Biochemist: The target is aminoglycoside 6-adenylyltransferase, an enzyme that inactivates aminoglycoside antibiotics; the sequence may cover only one domain. The binder is a nanobody. All structures and outcomes we discuss are computed, not measured, so whether any design really binds is unknown.
Target sequence: MRSEQEMLELIVHTAKDNDHIRAAMINGSRVNPNAQRDIFQDFDIIYFVTDIDSFTNDHTWIERFGEIMILQMPEAMGDPPATNDGHFAYLMQFMDGNRIDLTLFSLAKLSEF
Starting nanobody: DVQLVESGGGSVQAGGSLRLSCAASGRTFDIITMAWFRQAPGKEREFVVAIVTFFGVTSYADSVKGRFTISVDNAKDTVYLQMNSLKPEDTAVYYCAADRWDFPPHTKTYYWGLGTQVTVSS
How does this first template sit?

Structural biologist: In the model, all three CDRs cover a largely greasy face of the target. Binder residue I32 in CDR1 meets target M25, I46 and F48, while CDR2 residues F54 and F55 reach M25, A23 and F48. In CDR3, W101 lies against target H87, T103 and F105, and F103 against D44 and I46. Target F113 is held by several binder residues, including T33, A35, F37, A97 and Y110. Polar contacts are few: H106 hydrogen-bonds to target T103.

Biochemist: Take V57I first, in CDR2. It adds a single carbon. Does that matter?

Structural biologist: V57I is superior by the score and becomes the template. V57 only grazes target L107 and L110, whereas I57 settles firmly against L107. A likely reason is that the larger aliphatic side chain buries more greasy surface. Elsewhere, W112 gains contact with target F113, and H106 loses its hydrogen bond to T103.

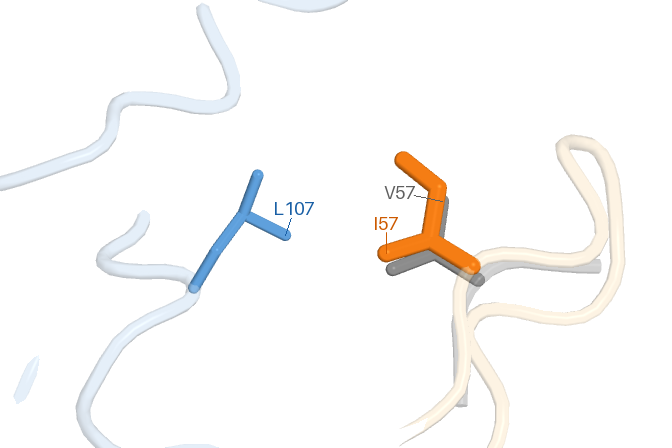
V57I beside target L107, with the old side chain in gray, the new one in orange and the target's residues in blue. Dashes in these pictures mark polar contacts in a single prediction; some don't hold up in repeat predictions, and the text doesn't count them.

Biochemist: Next come three mutations at once: F55D in CDR2, with A97M and H106F in CDR3.

Structural biologist: The trio F55D + A97M + H106F is far inferior by the score, so the template stays. In the template, F55 lies against target A23, M25 and F48, A97 against F113, and H106 against L91. The variant's placement is too uncertain to read new contacts. Putting a charged aspartate among greasy residues is a plausible problem, but the trial cannot separate the three.

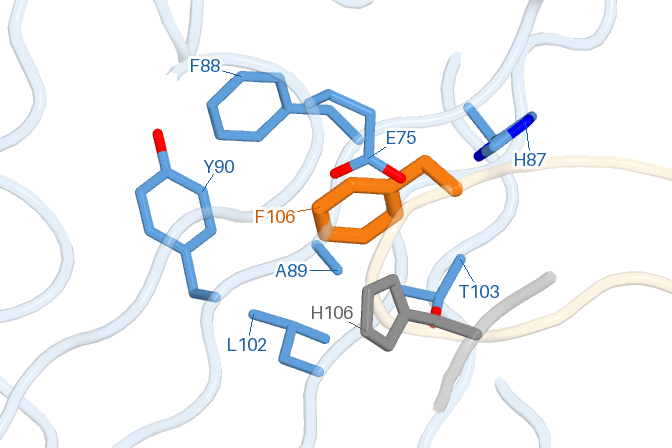
H106F, laid onto the earlier design's pose, near target E75, H87, A89 and T103.

Biochemist: What about V52A + I57V + F103Y? The first two trim CDR2, and the third adds a hydroxyl in CDR3.

Structural biologist: Together they are predicted to impair binding severely, and the template is kept. V52 touches target F48 and L110, I57 touches L107, and F103 touches D44 and I46. No trustworthy arrangement replaces those contacts. Lost greasy bulk in CDR2 may contribute, though the share of each mutation is unknown.

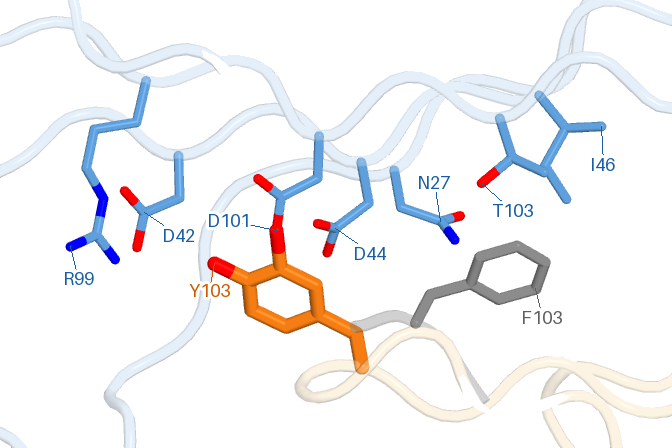
F103Y near target N27, D44, I46 and T103.

Biochemist: Now F103 alone, as F103W. Is a bigger aromatic ring useful there?

Structural biologist: F103W scores about level with the template, which therefore remains unchanged. F103 contacts target D44 and I46; W103 keeps both and adds N27 and I45. The wider contact fits the larger ring, yet it brings no predicted gain, and the contacts don't say why.

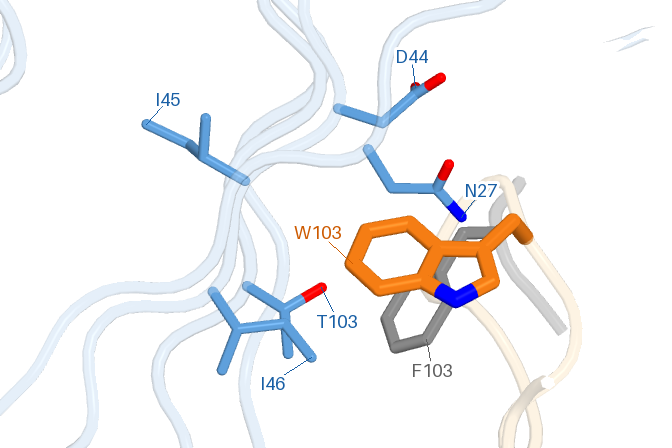
F103W near target N27, D44, I45 and I46.

Biochemist: The same mutation returns with two more in CDR3: D99L + F103W + H106R.

Structural biologist: This combination is predicted to improve binding, and all three mutations enter the template. D99 hardly meets target F105 and F113, while L99 rests on both. W103 reaches M25, N27, D44, I45 and I46. R106 keeps L91, adds A89 and forms a salt bridge with target E75. K108, itself unchanged, gains a hydrogen bond to the backbone of D85.

Biochemist: Which one earns the credit?

Structural biologist: That isn't settled. F103W alone made no difference, so D99L, H106R or the combination probably matters more. Swapping an acid for a greasy side chain beside two phenylalanines is sensible chemistry.

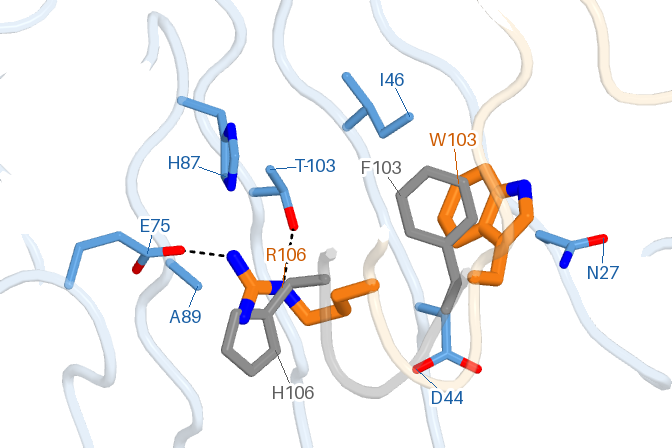
F103W and H106R near target N27, D44, I46, E75 and H87.

Biochemist: K108 now has a role. What does K108D, a reversal of charge in CDR3, do?

Structural biologist: K108D is inferior by the score, and the template keeps its lysine. K108 hydrogen-bonds to the backbone of target D85 and lies along H87 and F105. D108 retains only a faint touch on H87, although T33 picks up L110. An acid facing the acidic D85 probably suits this spot poorly.

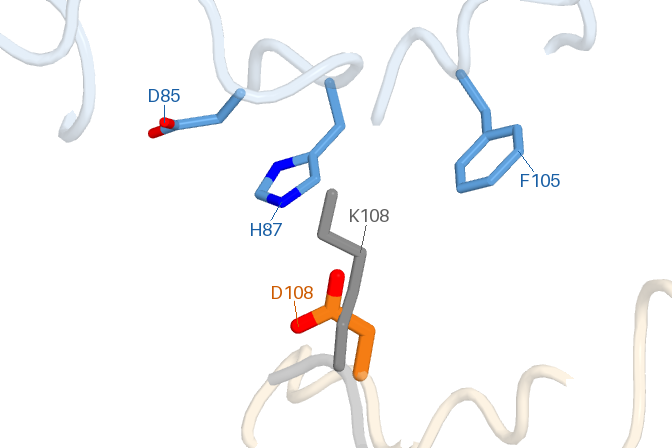
K108D near target D85, H87 and F105.

Biochemist: Moving to CDR1, how does I32Y fare? It swaps an aliphatic side chain for a larger aromatic one with a hydroxyl.

Structural biologist: The prediction is weaker binding, so I32 stays. I32 sits against target F48 and F105; Y32 gives up both and touches M25 instead. Neighbors shift too: W101 loses I46 and W103 loses M25. The bulkier, more polar ring seems to fit this greasy patch less well.

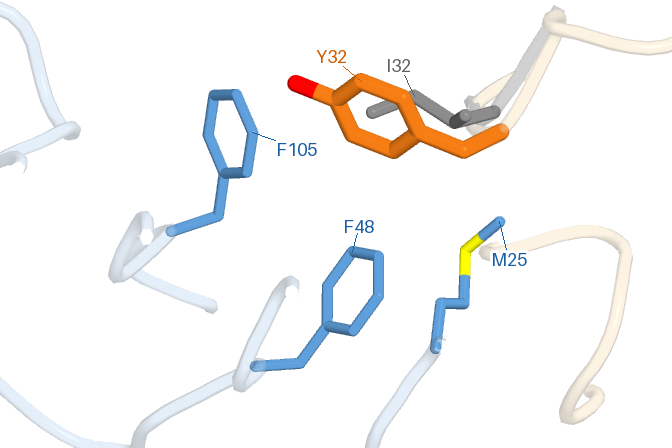
I32Y near target M25, F48 and F105.

Biochemist: W101 in CDR3 is a large residue. Can W101V do its job with less?

Structural biologist: W101V is predicted to impair binding, and the tryptophan remains in the template. W101 covers target I46, H87 and T103, while V101 makes no steady contact at all. Binder residue P105 moves onto I46 and T103, but that evidently doesn't compensate. The simplest inference is that valine is too small to span the gap.

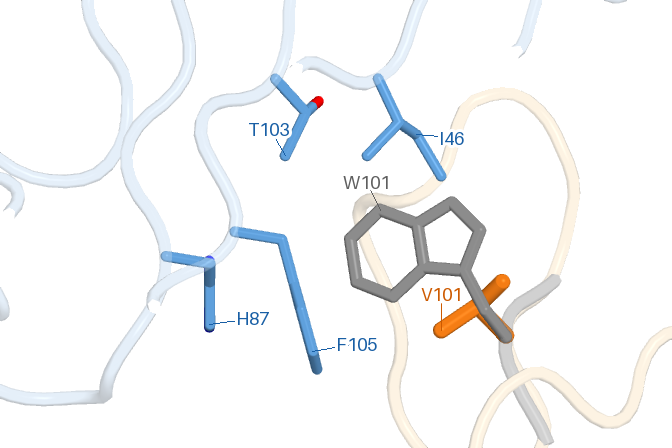
W101V near target I46, H87, T103 and F105.

Biochemist: Then consider W101E, which offers charge at the same position instead of greasy bulk.

Structural biologist: It also ranks below the template, which is unchanged. E101 does gain a hydrogen bond to target H87 and stays against it, but its contacts with I46 and T103 go. P105 again covers those two. One polar bond apparently doesn't repay the loss of a broad aromatic surface.

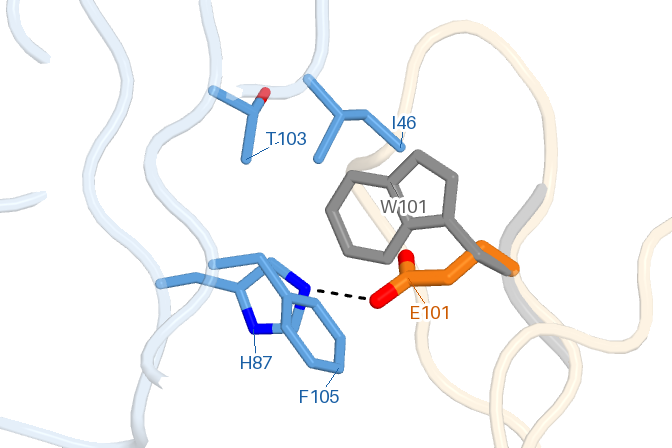
W101E near target I46, H87, T103 and F105.

Biochemist: Position 103 again, this time W103L. It is still greasy, but no longer aromatic.

Structural biologist: W103L is inferior by the score, so W103 is retained. The tryptophan touches target M25, N27, D44, I45 and I46; the leucine holds only D44 and I46. Phenylalanine had matched tryptophan here with those same two contacts, so contact number alone is not the explanation. An aromatic ring may be what counts.

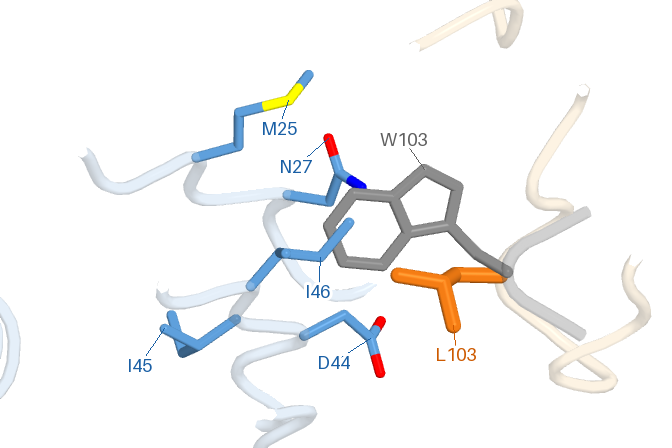
W103L near target M25, N27, D44, I45 and I46.

Biochemist: Here is a mild-looking set: F54M + S59V in CDR2 and Y110F in CDR3.

Structural biologist: The set is predicted to impair binding, and none of it is carried forward. Yet the contacts hardly move. Position 54 still meets target M25, position 110 still meets F113, and V59 brushes L107 as well as the L110 that S59 already grazed. The contacts don't explain the drop, and the trial can't assign it to one mutation.

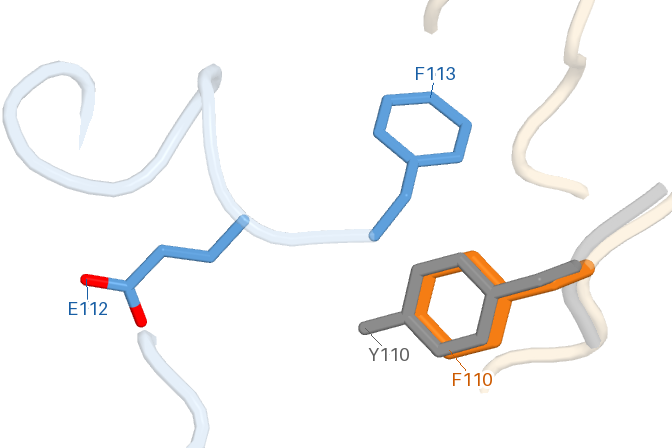
Y110F near target E112 and F113.

Biochemist: A50 in CDR2 is tiny. Does A50Y use the space better?

Structural biologist: A50Y comes out worse than the template, so the alanine stays. A50 touches target L110. Y50 keeps that, adds S111 and hydrogen-bonds to the backbone of L107, while nearby V52 loses L110. On contacts alone this looks like a gain, so the cause is unclear; crowding by the large side chain is one possibility.

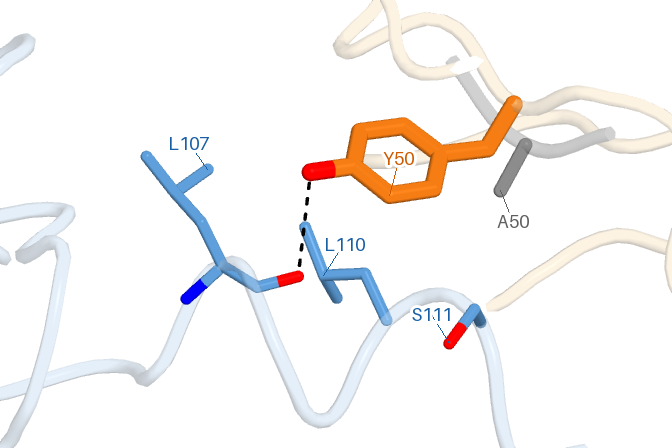
A50Y near target L107, L110 and S111.

Biochemist: Another trio: I32F in CDR1, I57V in CDR2 and A98M in CDR3.

Structural biologist: I32F + I57V + A98M is far inferior by the score, leaving the template as it was. I32 rests on target F48 and F105, I57 on L107, and A98 just reaches F113. The variant has no reliable placement, so its own contacts can't be read. Altered size at three sites may upset the fit, but no single mutation can be blamed.

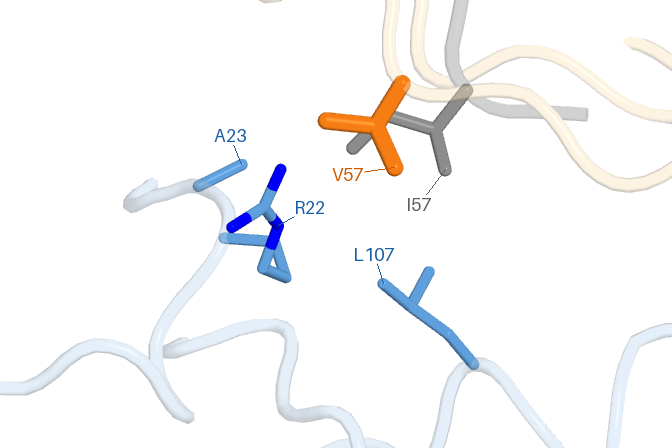
I57V near target R22, A23 and L107.

Biochemist: F55L changes one CDR2 residue and stays greasy. Is the ring needed?

Structural biologist: The predictions suggest it is: F55L is expected to bind less well, and F55 is kept. The phenylalanine lies against target A23, M25 and F48. Leucine holds A23 and F48 but loses M25, which fits a smaller side chain covering less of the patch.

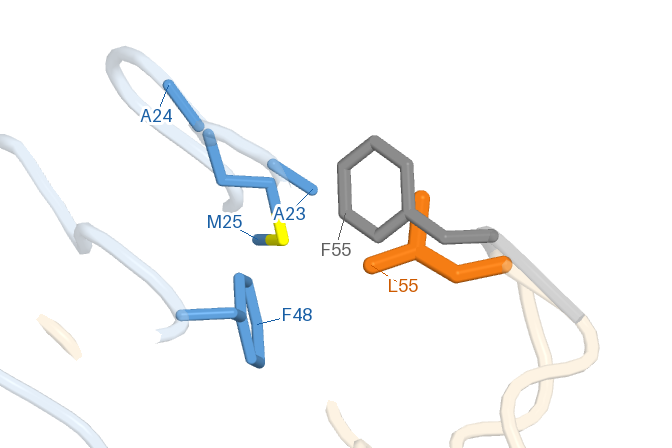
F55L near target A23, A24, M25 and F48.

Biochemist: Next, S59T in CDR2 joins W103I and R106S in CDR3.

Structural biologist: S59T + W103I + R106S is predicted to be much worse, and the template stands. T59 does make firmer contact with target L110. Against that, I103 loses M25 and I45, and S106 loses the salt bridge with E75 along with A89 and L91. I32 also loses F105, and W101 loses I46. Losing both the aromatic ring and the positive charge could account for much of this, though the mutations aren't separated.

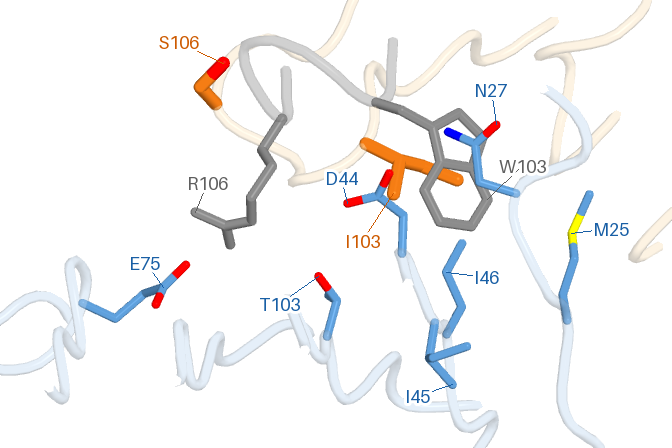
W103I and R106S near target M25, D44, I46, E75 and T103.

Biochemist: And V52S + W101N + R106S, which puts small polar side chains at three contact positions?

Structural biologist: It falls far below the template, which doesn't change. V52 touches target F48 and L110, W101 touches I46, H87 and T103, and R106 pairs with E75 while covering A89 and L91. The model finds no dependable pose once all three are replaced. Small polar groups are a poor match for the greasy part of this surface, but the individual contributions stay hidden.

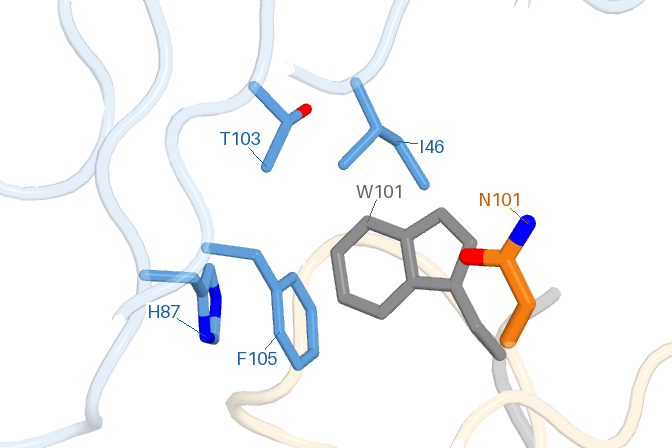
W101N, laid onto the earlier design's pose, near target I46, H87, T103 and F105.

Biochemist: F29I + I32L in CDR1 come with W103F in CDR3. Where does that land?

Structural biologist: It lands about even with the template, so nothing is adopted. Position 29 has no steady target contact before or after. L32 keeps target F48 and F105 and adds M25 and I46. F103 holds D44 and I46 but gives up M25, N27 and I45, and T33 loses F113. Gains and losses may offset each other; the trial can't prove it.

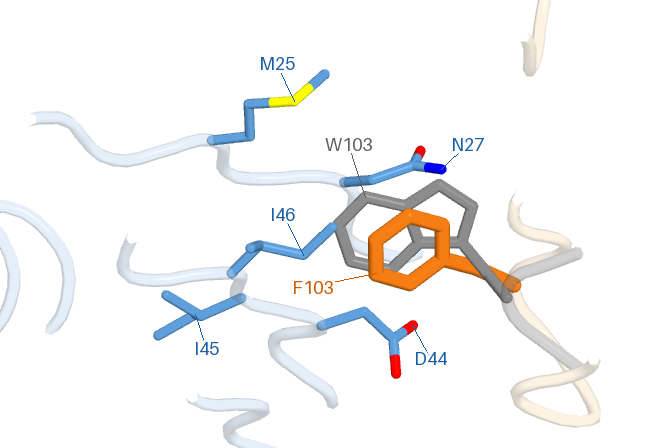
W103F near target M25, N27, D44, I45 and I46.

Biochemist: I32L appears again, now with T33V beside it and P105R in CDR3.

Structural biologist: I32L + T33V + P105R is superior by the score, and all three join the template. L32 keeps target F48 and F105 and adds M25. T33 touches only F113, whereas V33 reaches F105, L110 and F113. Position 105 has no steady target contact as either proline or arginine. Trading a hydroxyl for a greasy side chain at 33 suits those neighbors, but the credit remains shared.

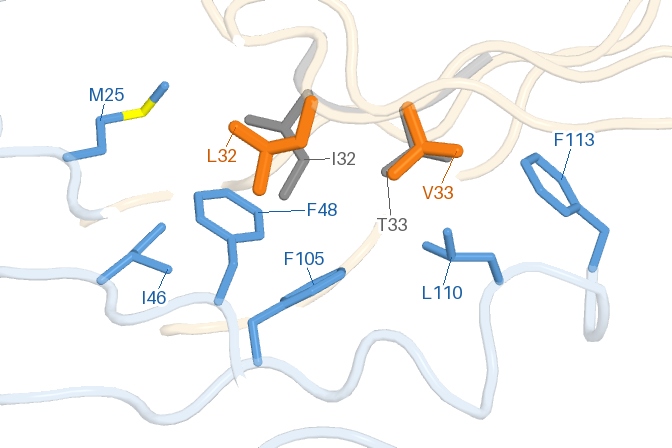
I32L and T33V near target M25, F48, F105, L110 and F113.

Biochemist: So which design is the overall best?

Structural biologist: This latest template is, and it ranks far better than the start. It carries V57I, D99L, F103W, H106R, I32L, T33V and P105R.
Final nanobody: DVQLVESGGGSVQAGGSLRLSCAASGRTFDILVMAWFRQAPGKEREFVVAIVTFFGITSYADSVKGRFTISVDNAKDTVYLQMNSLKPEDTAVYYCAALRWDWPRRTKTYYWGLGTQVTVSS

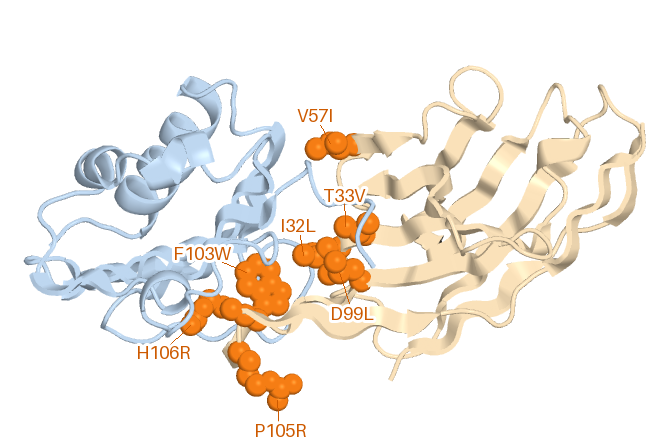
The whole final complex, with the target in pale blue, the binder in pale orange and the side chains that differ from the start as orange spheres.

Biochemist: What does this target want from a binder?

Structural biologist: The predictions favor a greasy, well-shaped surface with a few charges at its edge. At 32, they favor a branched aliphatic residue: isoleucine and leucine both serve, while tyrosine does worse. Valine at 33 and leucine at 99 match the phenylalanines at target 105 and 113, though each arrived in a group. At 57, isoleucine beats valine in the one direct comparison.

Biochemist: And the aromatic positions?

Structural biologist: Keep F55, since even leucine costs something, and keep W101, since neither valine nor glutamate replaces it. At 103, phenylalanine and tryptophan look interchangeable, and leucine is worse. Tyrosine there was tried only within a failing group, so it remains open.

Biochemist: Where do charges belong?

Structural biologist: A positive side chain is favored at 108, where the final model shows K108 both hydrogen-bonding to the backbone of target D85 and forming a salt bridge with it. Arginine at 106 is promising but less certain: it was never tested alone, and in the final model it touches L91 without the salt bridge to E75. Avoid an acid at 108, a large side chain at 50, and polar replacements for the central greasy residues. A new hydrogen bond isn't enough by itself: W101E and A50Y each gain one and are still predicted to bind less well.